# Mutating a nanobody against a DUF4442 domain-containing protein

The surface this nanobody covers is made of a helix, the loop leading into it and neighbouring strands. Glutamates are scattered across it, around a nonpolar patch of proline and valines. It belongs to a DUF4442 domain-containing protein from Pseudobdellovibrionaceae, and the sequence used here may be just one domain of that protein.

Target sequence: MSKGIELEQNLRQQLQNAKDGLKSQLEERGIRLSAADLAALLEEVSPKASHAALSYALDIVRPFSAGMGLRISRLSDTQVEMVVPARTRNLNEVKTMHEGALVTAAIEAAKLLWMRHAPMGSFEINVTRLESELFKVTSEECRVRMELPETVREVVLAEVRDHREAKAEVELKVFDSNDQAVAEFRLHLSFKHTPALPGSEG

Starting nanobody: EVQLQESGGGLVQAGGSLRLSCAASGSDFQLMDAGWYRQAPGKQREVVAVIQKSGKPLYVDSVKGRFTISRDNAKNTVYLQMNSLKPEDTAVYYCNVFIYGKNSYDEWGKGTLVTVSS

The predicted pose of the binder on its target:
């Protein structure tokens, strides 16, 4: 085995050990960070590093979507775009993109964008109704995109603050690598206030 | 580019009603969320209501049951029916639309003054 190959394997192992150590340390202390918490911590350093770290944290924190390889390609105050790679876990038995993989990515993208605007631990988001239209079958990776208008965001945040709950609808569109429409989802969301820490109110 | 034209503001006594209108031109209204903000003297601008392109209305607590937002896609117009007006509703009311597309954006109206006398 050449010296260059051995060195590369050593570096990969050291990186993997560091990742395993951090994950184990957080889990031992019972620390659970939301996607929004992690994004906020990293965005002060670098937006690109924040997107990469956030994608990795989602793979750890979200057991159902673990191993899907979902990647954040856009994240702003009004937009999110999530890439669904064409890997075996995301494909059906005939090697086309599984509709369930697209639904999962749509739900995760919607939650991620909304949680960007939540104060730490201020609300949780549940999907109460899902409507979909599937336009075509594809074997390619897909991009799931959502827009969030400021007006909708502001009303929802005010309602959760004032009434501890709110409802809204969001629309997500799915595209293939040629920007052709693959699917469209409408999610009906229920927002509920996350209870404050014991003793914070009284 | 989308142009917004507001109308319907004015002076009204407490308990009265007004109907604000905002006509949008320059794009397909069915691709827009539309809403109303207001800014009272010395206060920050605050959202009042939004009607999503699906037709779903959302309201802040202070206007629920008194205000109704609606849209007429054939006329490219959003309305705010304001009933049971109170002096604290006095503000400049601004129309806002959010235009969905490849590069989504907002447009704002110039505002219309609503004065509610006691």
């Amino acid at each position: 085995m050449s010296k260059g190959i051995e060195l590369e394997q050593n570096l990969r192992q050291q990186l993997q050990n560091a990742k395993d150590g951090l994950k184990s340390q957080l889990e031992e202390r019972g620390i659970r960070l939301s996607a929004a918490d992690l994004a906020a911590l990293l965005e002060e350093v670098s937006p690109k590093a924040s997107h990469a770290a956030l994608s990795y944290a989602l793979d750890i924190v979200r057991p159902f979507s673990a191993g899907m390889g979902l990647r954040i390609s856009r994240l702003s105050d009004t937009q999110v775009e999530m890439v669904v790679p064409a890997r075996t876990r995301n494909l059906n038995e005939v090697k086309t993109m599984h509709e369930g993989a697209l639904v999962t990515a749509a739900i995760e993208a919607a939650k991620l964008l909304w949680m960007r605007h939540a104060p730490m631990g201020s609300f949780e988001i549940n999907v109460t109704r899902l409507e979909s239209e599937l336009f075509k079958v594809t074997s390619e990776e897909c991009r799931v995109r959502m827009e969030l208008p400021e007006t909708v965001r502001e009303v929802v945040l005010a309602e959760v603050r004032d009434h501890r709950e709110a409802k809204a609808e969001v629309e997500l569109k799915v595209f293939d690598s040629n920007d052709q429409a693959v699917a469209e989802f409408r999610l009906h969301l229920s927002f509920k206030h996350t209870p404050a820490l014991p003793g914070s109110e009284g | 580019e989308v142009q917004l034209q507001e109308s319907g503001g004015g002076l009204v006594q407490a308990g009265g009603s007004l109907r604000l209108s905002c006509a949008a031109s320059g794009s397909d209204f069915q691709l827009m969320d539309a809403g109303w903000y207001r800014q009272a003297p010395g206060k920050q601008r605050e959202v009042v209501a939004v009607i999503q392109k699906s037709g779903k209305p959302l309201y802040v607590d202070s206007v629920k049951g008194r205000f109704t937002i609606s849209r007429d896609n054939a006329k490219n117009t959003v309305y705010l029916q304001m009933n049971s007006l109170k002096p604290e509703d006095t503000a400049v009311y601004y129309c806002n639309v959010f235009i969905y597309g490849k590069n989504s954006y907002d447009e704002w109206g110039k505002g219309t003054l609503v004065t509610v006398s006691s």

All structures here are computed, as is every verdict on whether binding rises, falls or holds; nothing is measured. Residues are numbered sequentially along each chain, not by an antibody scheme.

In the starting model, the binder's framework residues Y37 and V47, together with V50 and L58 of CDR2, lie against the target helix at T151, V152, E154 and V155. Binder D61 and K64 meet H163 and E159 farther along it. The CDR2 loop reaches the target strand carrying E169 and E171, while CDR3 covers target E147 and P149.

Each variant is built on, and compared with, the template: the best design so far.

## Variant 1: Q52->R

The predicted effect of Q52->R on binding is unfavorable. In the template, this CDR2 glutamine rests against target V152 and hydrogen-bonds to the backbone of E169. Arginine might seem a natural partner for an acidic surface, but the variant cannot be placed reliably on the target. A plausible inference is that glutamine's length and neutral amide suit this spot, where the partners are a nonpolar side chain and a backbone group.

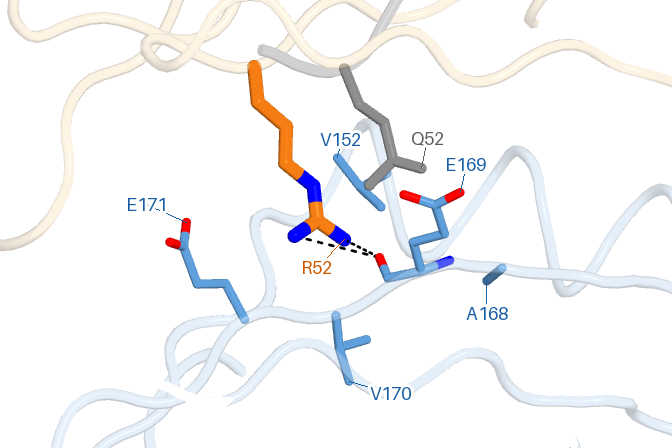
Q52->R near target V152, E169 and E171, with the old side chain in gray, the new one in orange and target residues in blue. These views use one predicted model apiece and draw its polar contacts as dashes; the text follows the consensus of the predictions, so the two can differ.

## Variant 2: D33->F and G101->K

After D33->F and G101->K, predicted binding deteriorates. Binder D33, in CDR1, only grazes target P149 and V152, and G101, in CDR3, only grazes E147. In principle, phenylalanine could cover the nonpolar pair and lysine could pair with the glutamate. No dependable model of the complex emerges, however, so neither contact can be confirmed and neither mutation can be singled out.

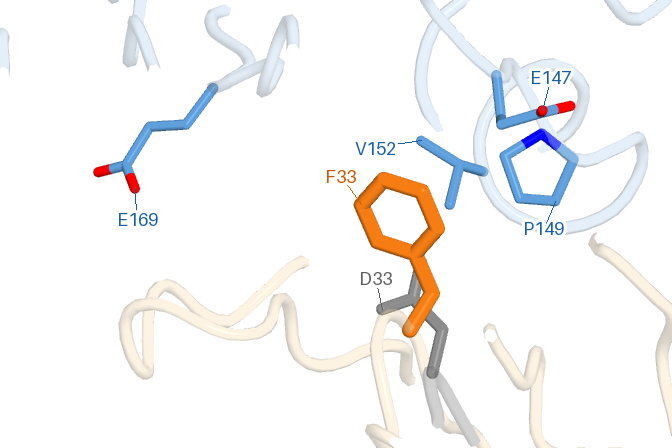
D33->F, shown with target E147, P149, V152 and E169.

## Variant 3: K53->R, K56->S and F98->Y

With K53->R, K56->S and F98->Y, the binder is predicted to hold the target more tightly than the template does. In CDR2, K53 forms a salt bridge with target E171 but sits near the like-charged K173. R53 keeps the bridge without that close approach. Binder K56 lies across target K167, A168 and E169, and the smaller S56 trades this packing for a hydrogen bond to E169. In CDR3, Y98 preserves the ring's contact with target P149 and adds a hydrogen bond to E147.

Hydroxyls are good partners for carboxylates, and one fewer lysine near target K167 may also help, though the credit cannot be divided. All three mutations enter the template.

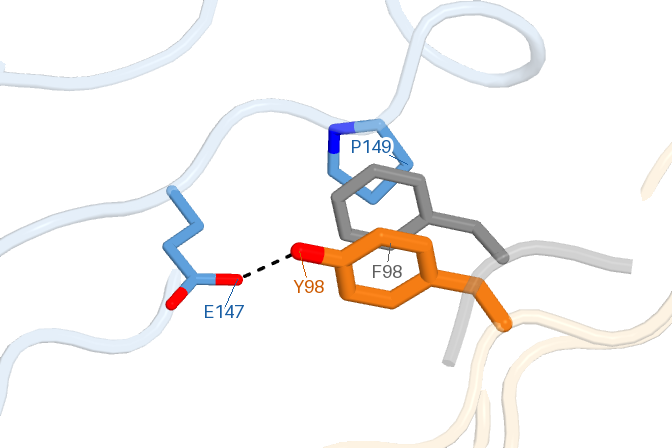
F98->Y beside target E147 and P149.

## Variant 4: S54->D

For S54->D, the computed result is a large loss of binding relative to the template. The CDR2 serine hydrogen-bonds to target E169, and with aspartate there the binder has no well-defined position. Aspartate normally cannot donate a hydrogen bond, and it would bring a negative charge up to the glutamate. Because this mutation comes alone, it is direct evidence that position 54 is sensitive.

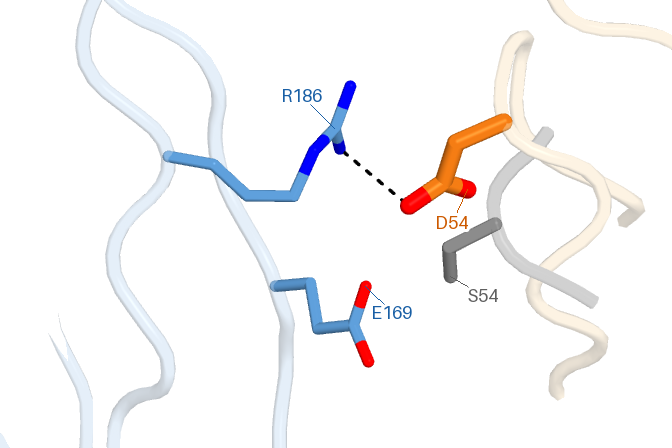
S54->D with target E169 and R186.

## Variant 5: D33->W and Y59->W

The expected effect of D33->W and Y59->W on affinity is detrimental. Both sit at the margin of the interface: binder D33 brushes target P149 and V152, and Y59 of CDR2 brushes V155 and E159. Tryptophan offers plenty of surface for packing but needs room. Crowding is one possible cause of the loss, although the modelled complex is too uncertain to show it.

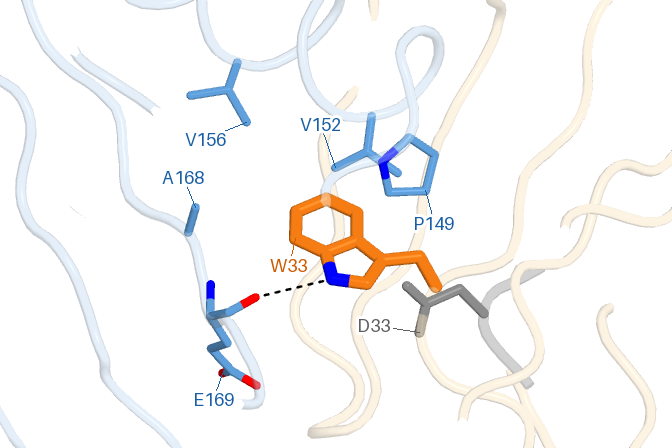
D33->W among target P149, V152, V156, A168 and E169.

## Variant 6: V50->I, R53->K and L58->P

With V50->I, R53->K and L58->P, the binder is predicted to bind far less tightly. In the template's CDR2, V50 sits against target T151 and V152, L58 covers V155, and R53 pairs with E171. The variant yields no trustworthy binding arrangement.

Lysine at 53 already makes the salt bridge in the starting design, so suspicion falls more on the other two mutations. Isoleucine adds bulk against the helix, while proline shortens the nonpolar side chain and may distort the binder's strand.

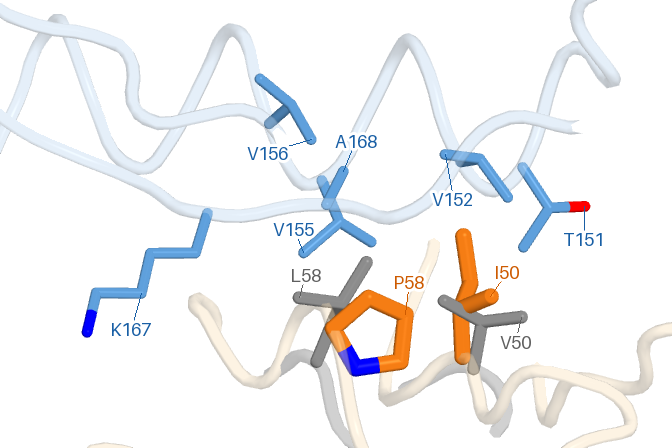
L58->P and V50->I, with the variant laid onto the template's pose, near target T151, V152 and V155.

## Variant 7: Y98->R

Y98->R is predicted to leave binding about where it is. Tyrosine's hydrogen bond to target E147 becomes a salt bridge, and arginine still lies against P149. Elsewhere, binder D33 gains a salt bridge with target R186, R53 also contacts R186, and V47 reaches T151. Against this, binder Y37 loses its hydrogen bond to E154, and V50 loses its packing on T151 and V152.

The gains and losses appear to cancel, a reminder that a new salt bridge must be weighed against the whole interface. The template keeps Y98.

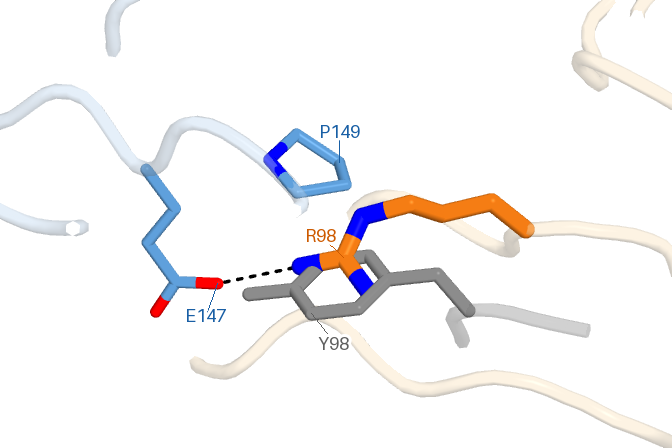
Y98->R next to target E147 and P149.

## Variant 8: R53->S and Y98->W

Predicted binding deteriorates sharply after R53->S and Y98->W. The template uses R53 for a salt bridge to target E171, and Y98 for contacts with E147 and P149. Serine has no charge for the bridge, and tryptophan replaces the hydroxyl-tipped ring with a broader one. The binder's placement becomes uncertain, and either mutation, or both, could be responsible.

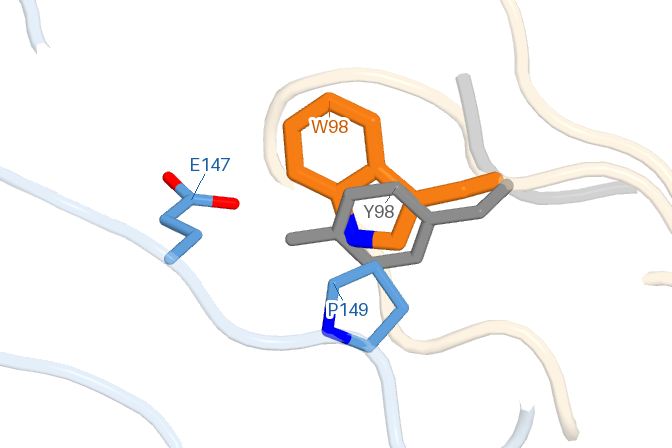
Y98->W, with the variant laid onto the template's pose, beside target E147 and P149.

## Variant 9: R53->K and S54->I

The R53->K and S54->I variant probably binds more loosely than the template, according to the prediction. K53 retains the salt bridge to target E171. I54 leans on target R186 and gives up serine's hydrogen bond to E169, and binder S56 loses its bond to E169 too.

Two new contacts, a hydrogen bond from binder Y37 to the T151 backbone and a salt bridge from binder K102 to D179, apparently do not compensate. The lost bonds to E169 are the likeliest cost, though the return to lysine may contribute.

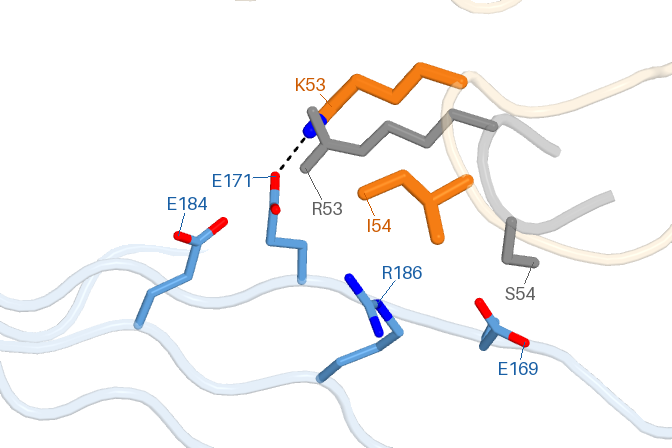
R53->K and S54->I with target E169, E171, E184 and R186.

## Variant 10: Q52->A and S54->A

Modelling Q52->A with S54->A gives a large loss of binding. Binder Q52 and S54 both hydrogen-bond to target E169, and Q52 also contacts V152. Alanine side chains can make neither bond, and the binder finds no convincing position. Since both residues get smaller, crowding is an unlikely cause, which suggests that the original contacts are themselves valuable.

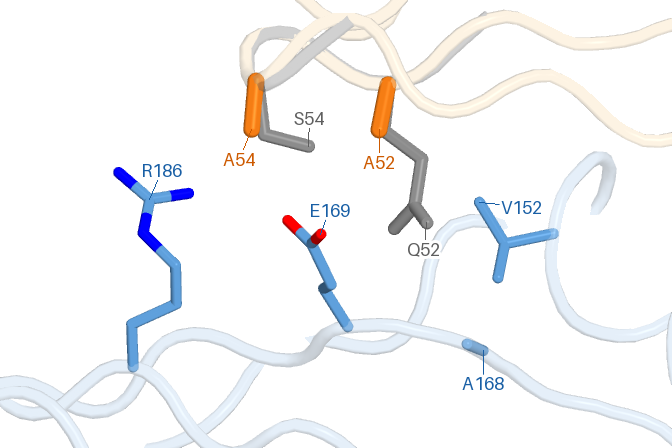
Q52->A and S54->A, with the variant laid onto the template's pose, near target V152, A168, E169 and R186.

## Variant 11: N103->S and Y105->E

The expected effect of N103->S and Y105->E on affinity is beneficial. Neither CDR3 position makes a lasting contact with the target, before or after. The new interaction is nearby, where the backbone of binder G101 now hydrogen-bonds to target E147. The mutations may act indirectly by changing how the loop sits, but their separate roles are unknown. Both are carried into the template.

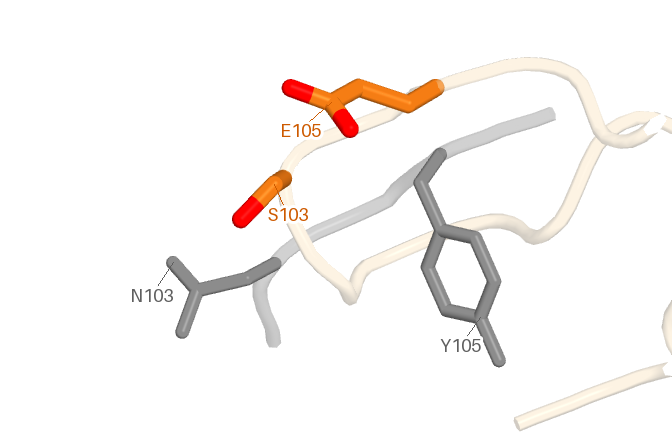
N103->S and Y105->E, with the old binder laid onto the new pose and no target residue close enough to draw.

## Variant 12: F29->V

With F29->V, the binder is predicted to bind more tightly. This CDR1 position has no sustained contact with the target as either phenylalanine or valine, so the contacts do not explain the gain. A smaller side chain might let the loop settle differently, but that is conjecture. V29 joins the template.

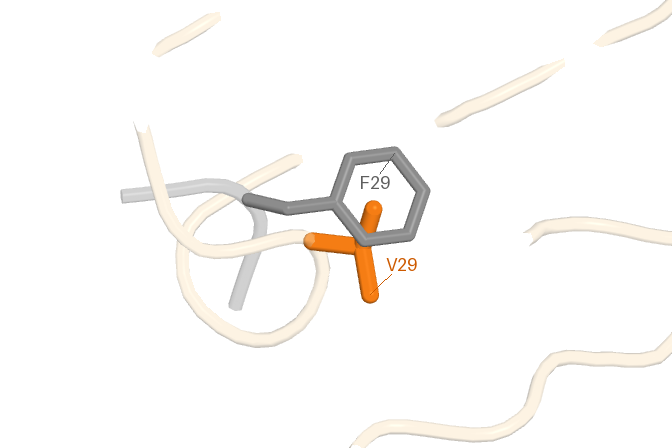
F29->V, with no target residue close enough to draw.

## Variant 13: S54->H and L58->W

The predicted effect of S54->H and L58->W is strongly unfavorable. These CDR2 mutations replace the serine bonded to target E169 and the leucine covering V155 with larger rings, and no reliable complex results. Histidine can form hydrogen bonds, but perhaps not with serine's geometry, and tryptophan may be too large to lie against the helix.

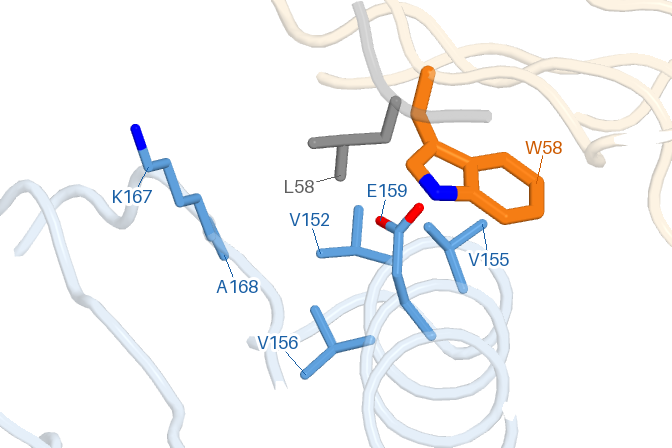
L58->W amid target V152, V155, V156, E159, K167 and A168.

## Variant 14: D33->F, Q52->Y and G101->Y

After D33->F, Q52->Y and G101->Y, computed binding falls steeply. Locally, two of the rings look well placed. F33 extends aspartate's contact with target P149 to V152. Y52 keeps glutamine's contacts with V152 and E169, including the backbone hydrogen bond, and adds A168.

Y101, however, loses glycine's backbone bond to target E147. Binder V47, V50 and Y100 also lose their packing on E154, V152 and E147, respectively. Binder R53 gains a salt bridge with target E184 but approaches the positive R186, while binder D61 approaches the negative E159. Together, the rings seem to gain local contact at the expense of the overall fit.

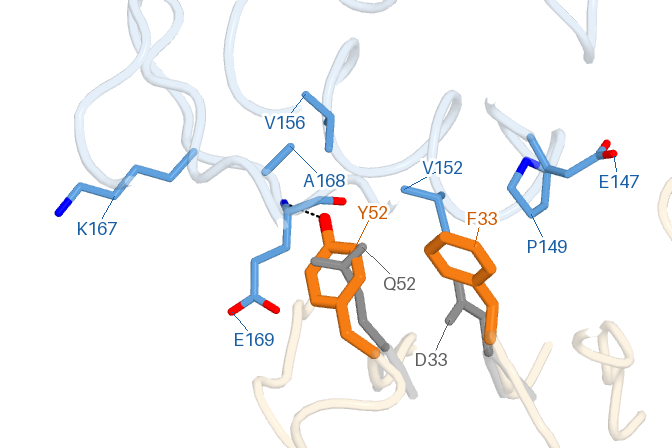
Q52->Y and D33->F with nearby target residues, including P149, V152, A168 and E169.

## Variant 15: S54->L and D106->G

The prediction for S54->L with D106->G is much looser binding than the template's. Binder D106, in CDR3, lies near the like-charged target E150, so glycine could relieve some repulsion, though it may also loosen the loop. Leucine removes the hydroxyl that bonds to target E169. The variant cannot be positioned with confidence. Its loss fits every other replacement of S54, and leaves the effect of D106->G alone unknown.

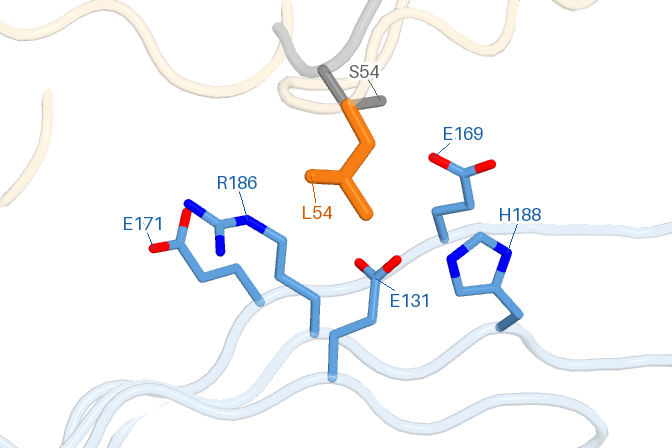
S54->L with target E131, E169, E171, R186 and H188.

## The final design

The best design overall is variant 12, which carries F29->V, K53->R, K56->S, F98->Y, N103->S and Y105->E.

Final nanobody: EVQLQESGGGLVQAGGSLRLSCAASGSDVQLMDAGWYRQAPGKQREVVAVIQRSGSPLYVDSVKGRFTISRDNAKNTVYLQMNSLKPEDTAVYYCNVYIYGKSSEDEWGKGTLVTVSS

It is predicted to bind far better than the starting nanobody, with moderate confidence in the modelled interface.

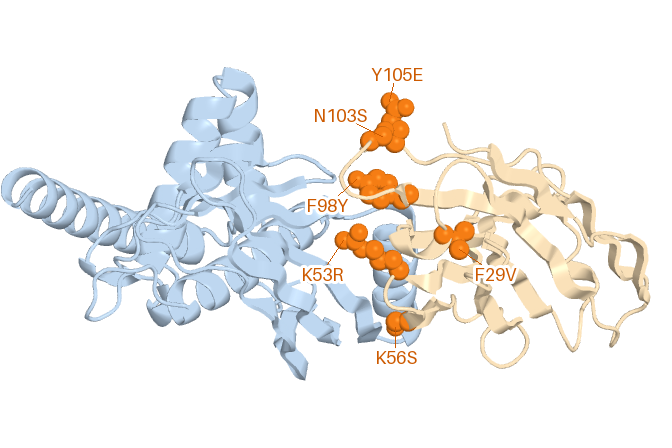
The whole final complex, with the target in pale blue, the binder in pale orange and side chains that differ from the start as orange spheres.

## What this target wants from a binder

Along the target helix, the predictions favor modest nonpolar side chains, with binder V47, V50 and L58 covering V155 and its neighbours. Polar contacts flank them: binder Y37 bonds to T151 and E154, N96 to T151, D61 to H163 and K64 to E159. These polar positions are not varied, so their support comes from the models alone.

At the target strand, they favor glutamine at binder position 52 for V152 and the E169 backbone, a positive side chain at 53 for E171, and serine's small hydroxyl at 54 for E169. Every variant that replaces Q52 or S54 has weaker predicted binding.

At target E147 and P149, they favor a residue at binder position 98 that can both pack and donate a hydrogen bond, with tyrosine and arginine about equal. Binder Y100 adds packing, and G101 contributes through its backbone. Positions outside the contact surface, in CDR1 and CDR3, are also worth exploring.

The predictions discourage a negative charge at 54 and the loss of hydrogen bonds to target E169. They also argue against large rings at 33, 52, 58 or 101 and proline at 58, although these are seen only alongside other mutations.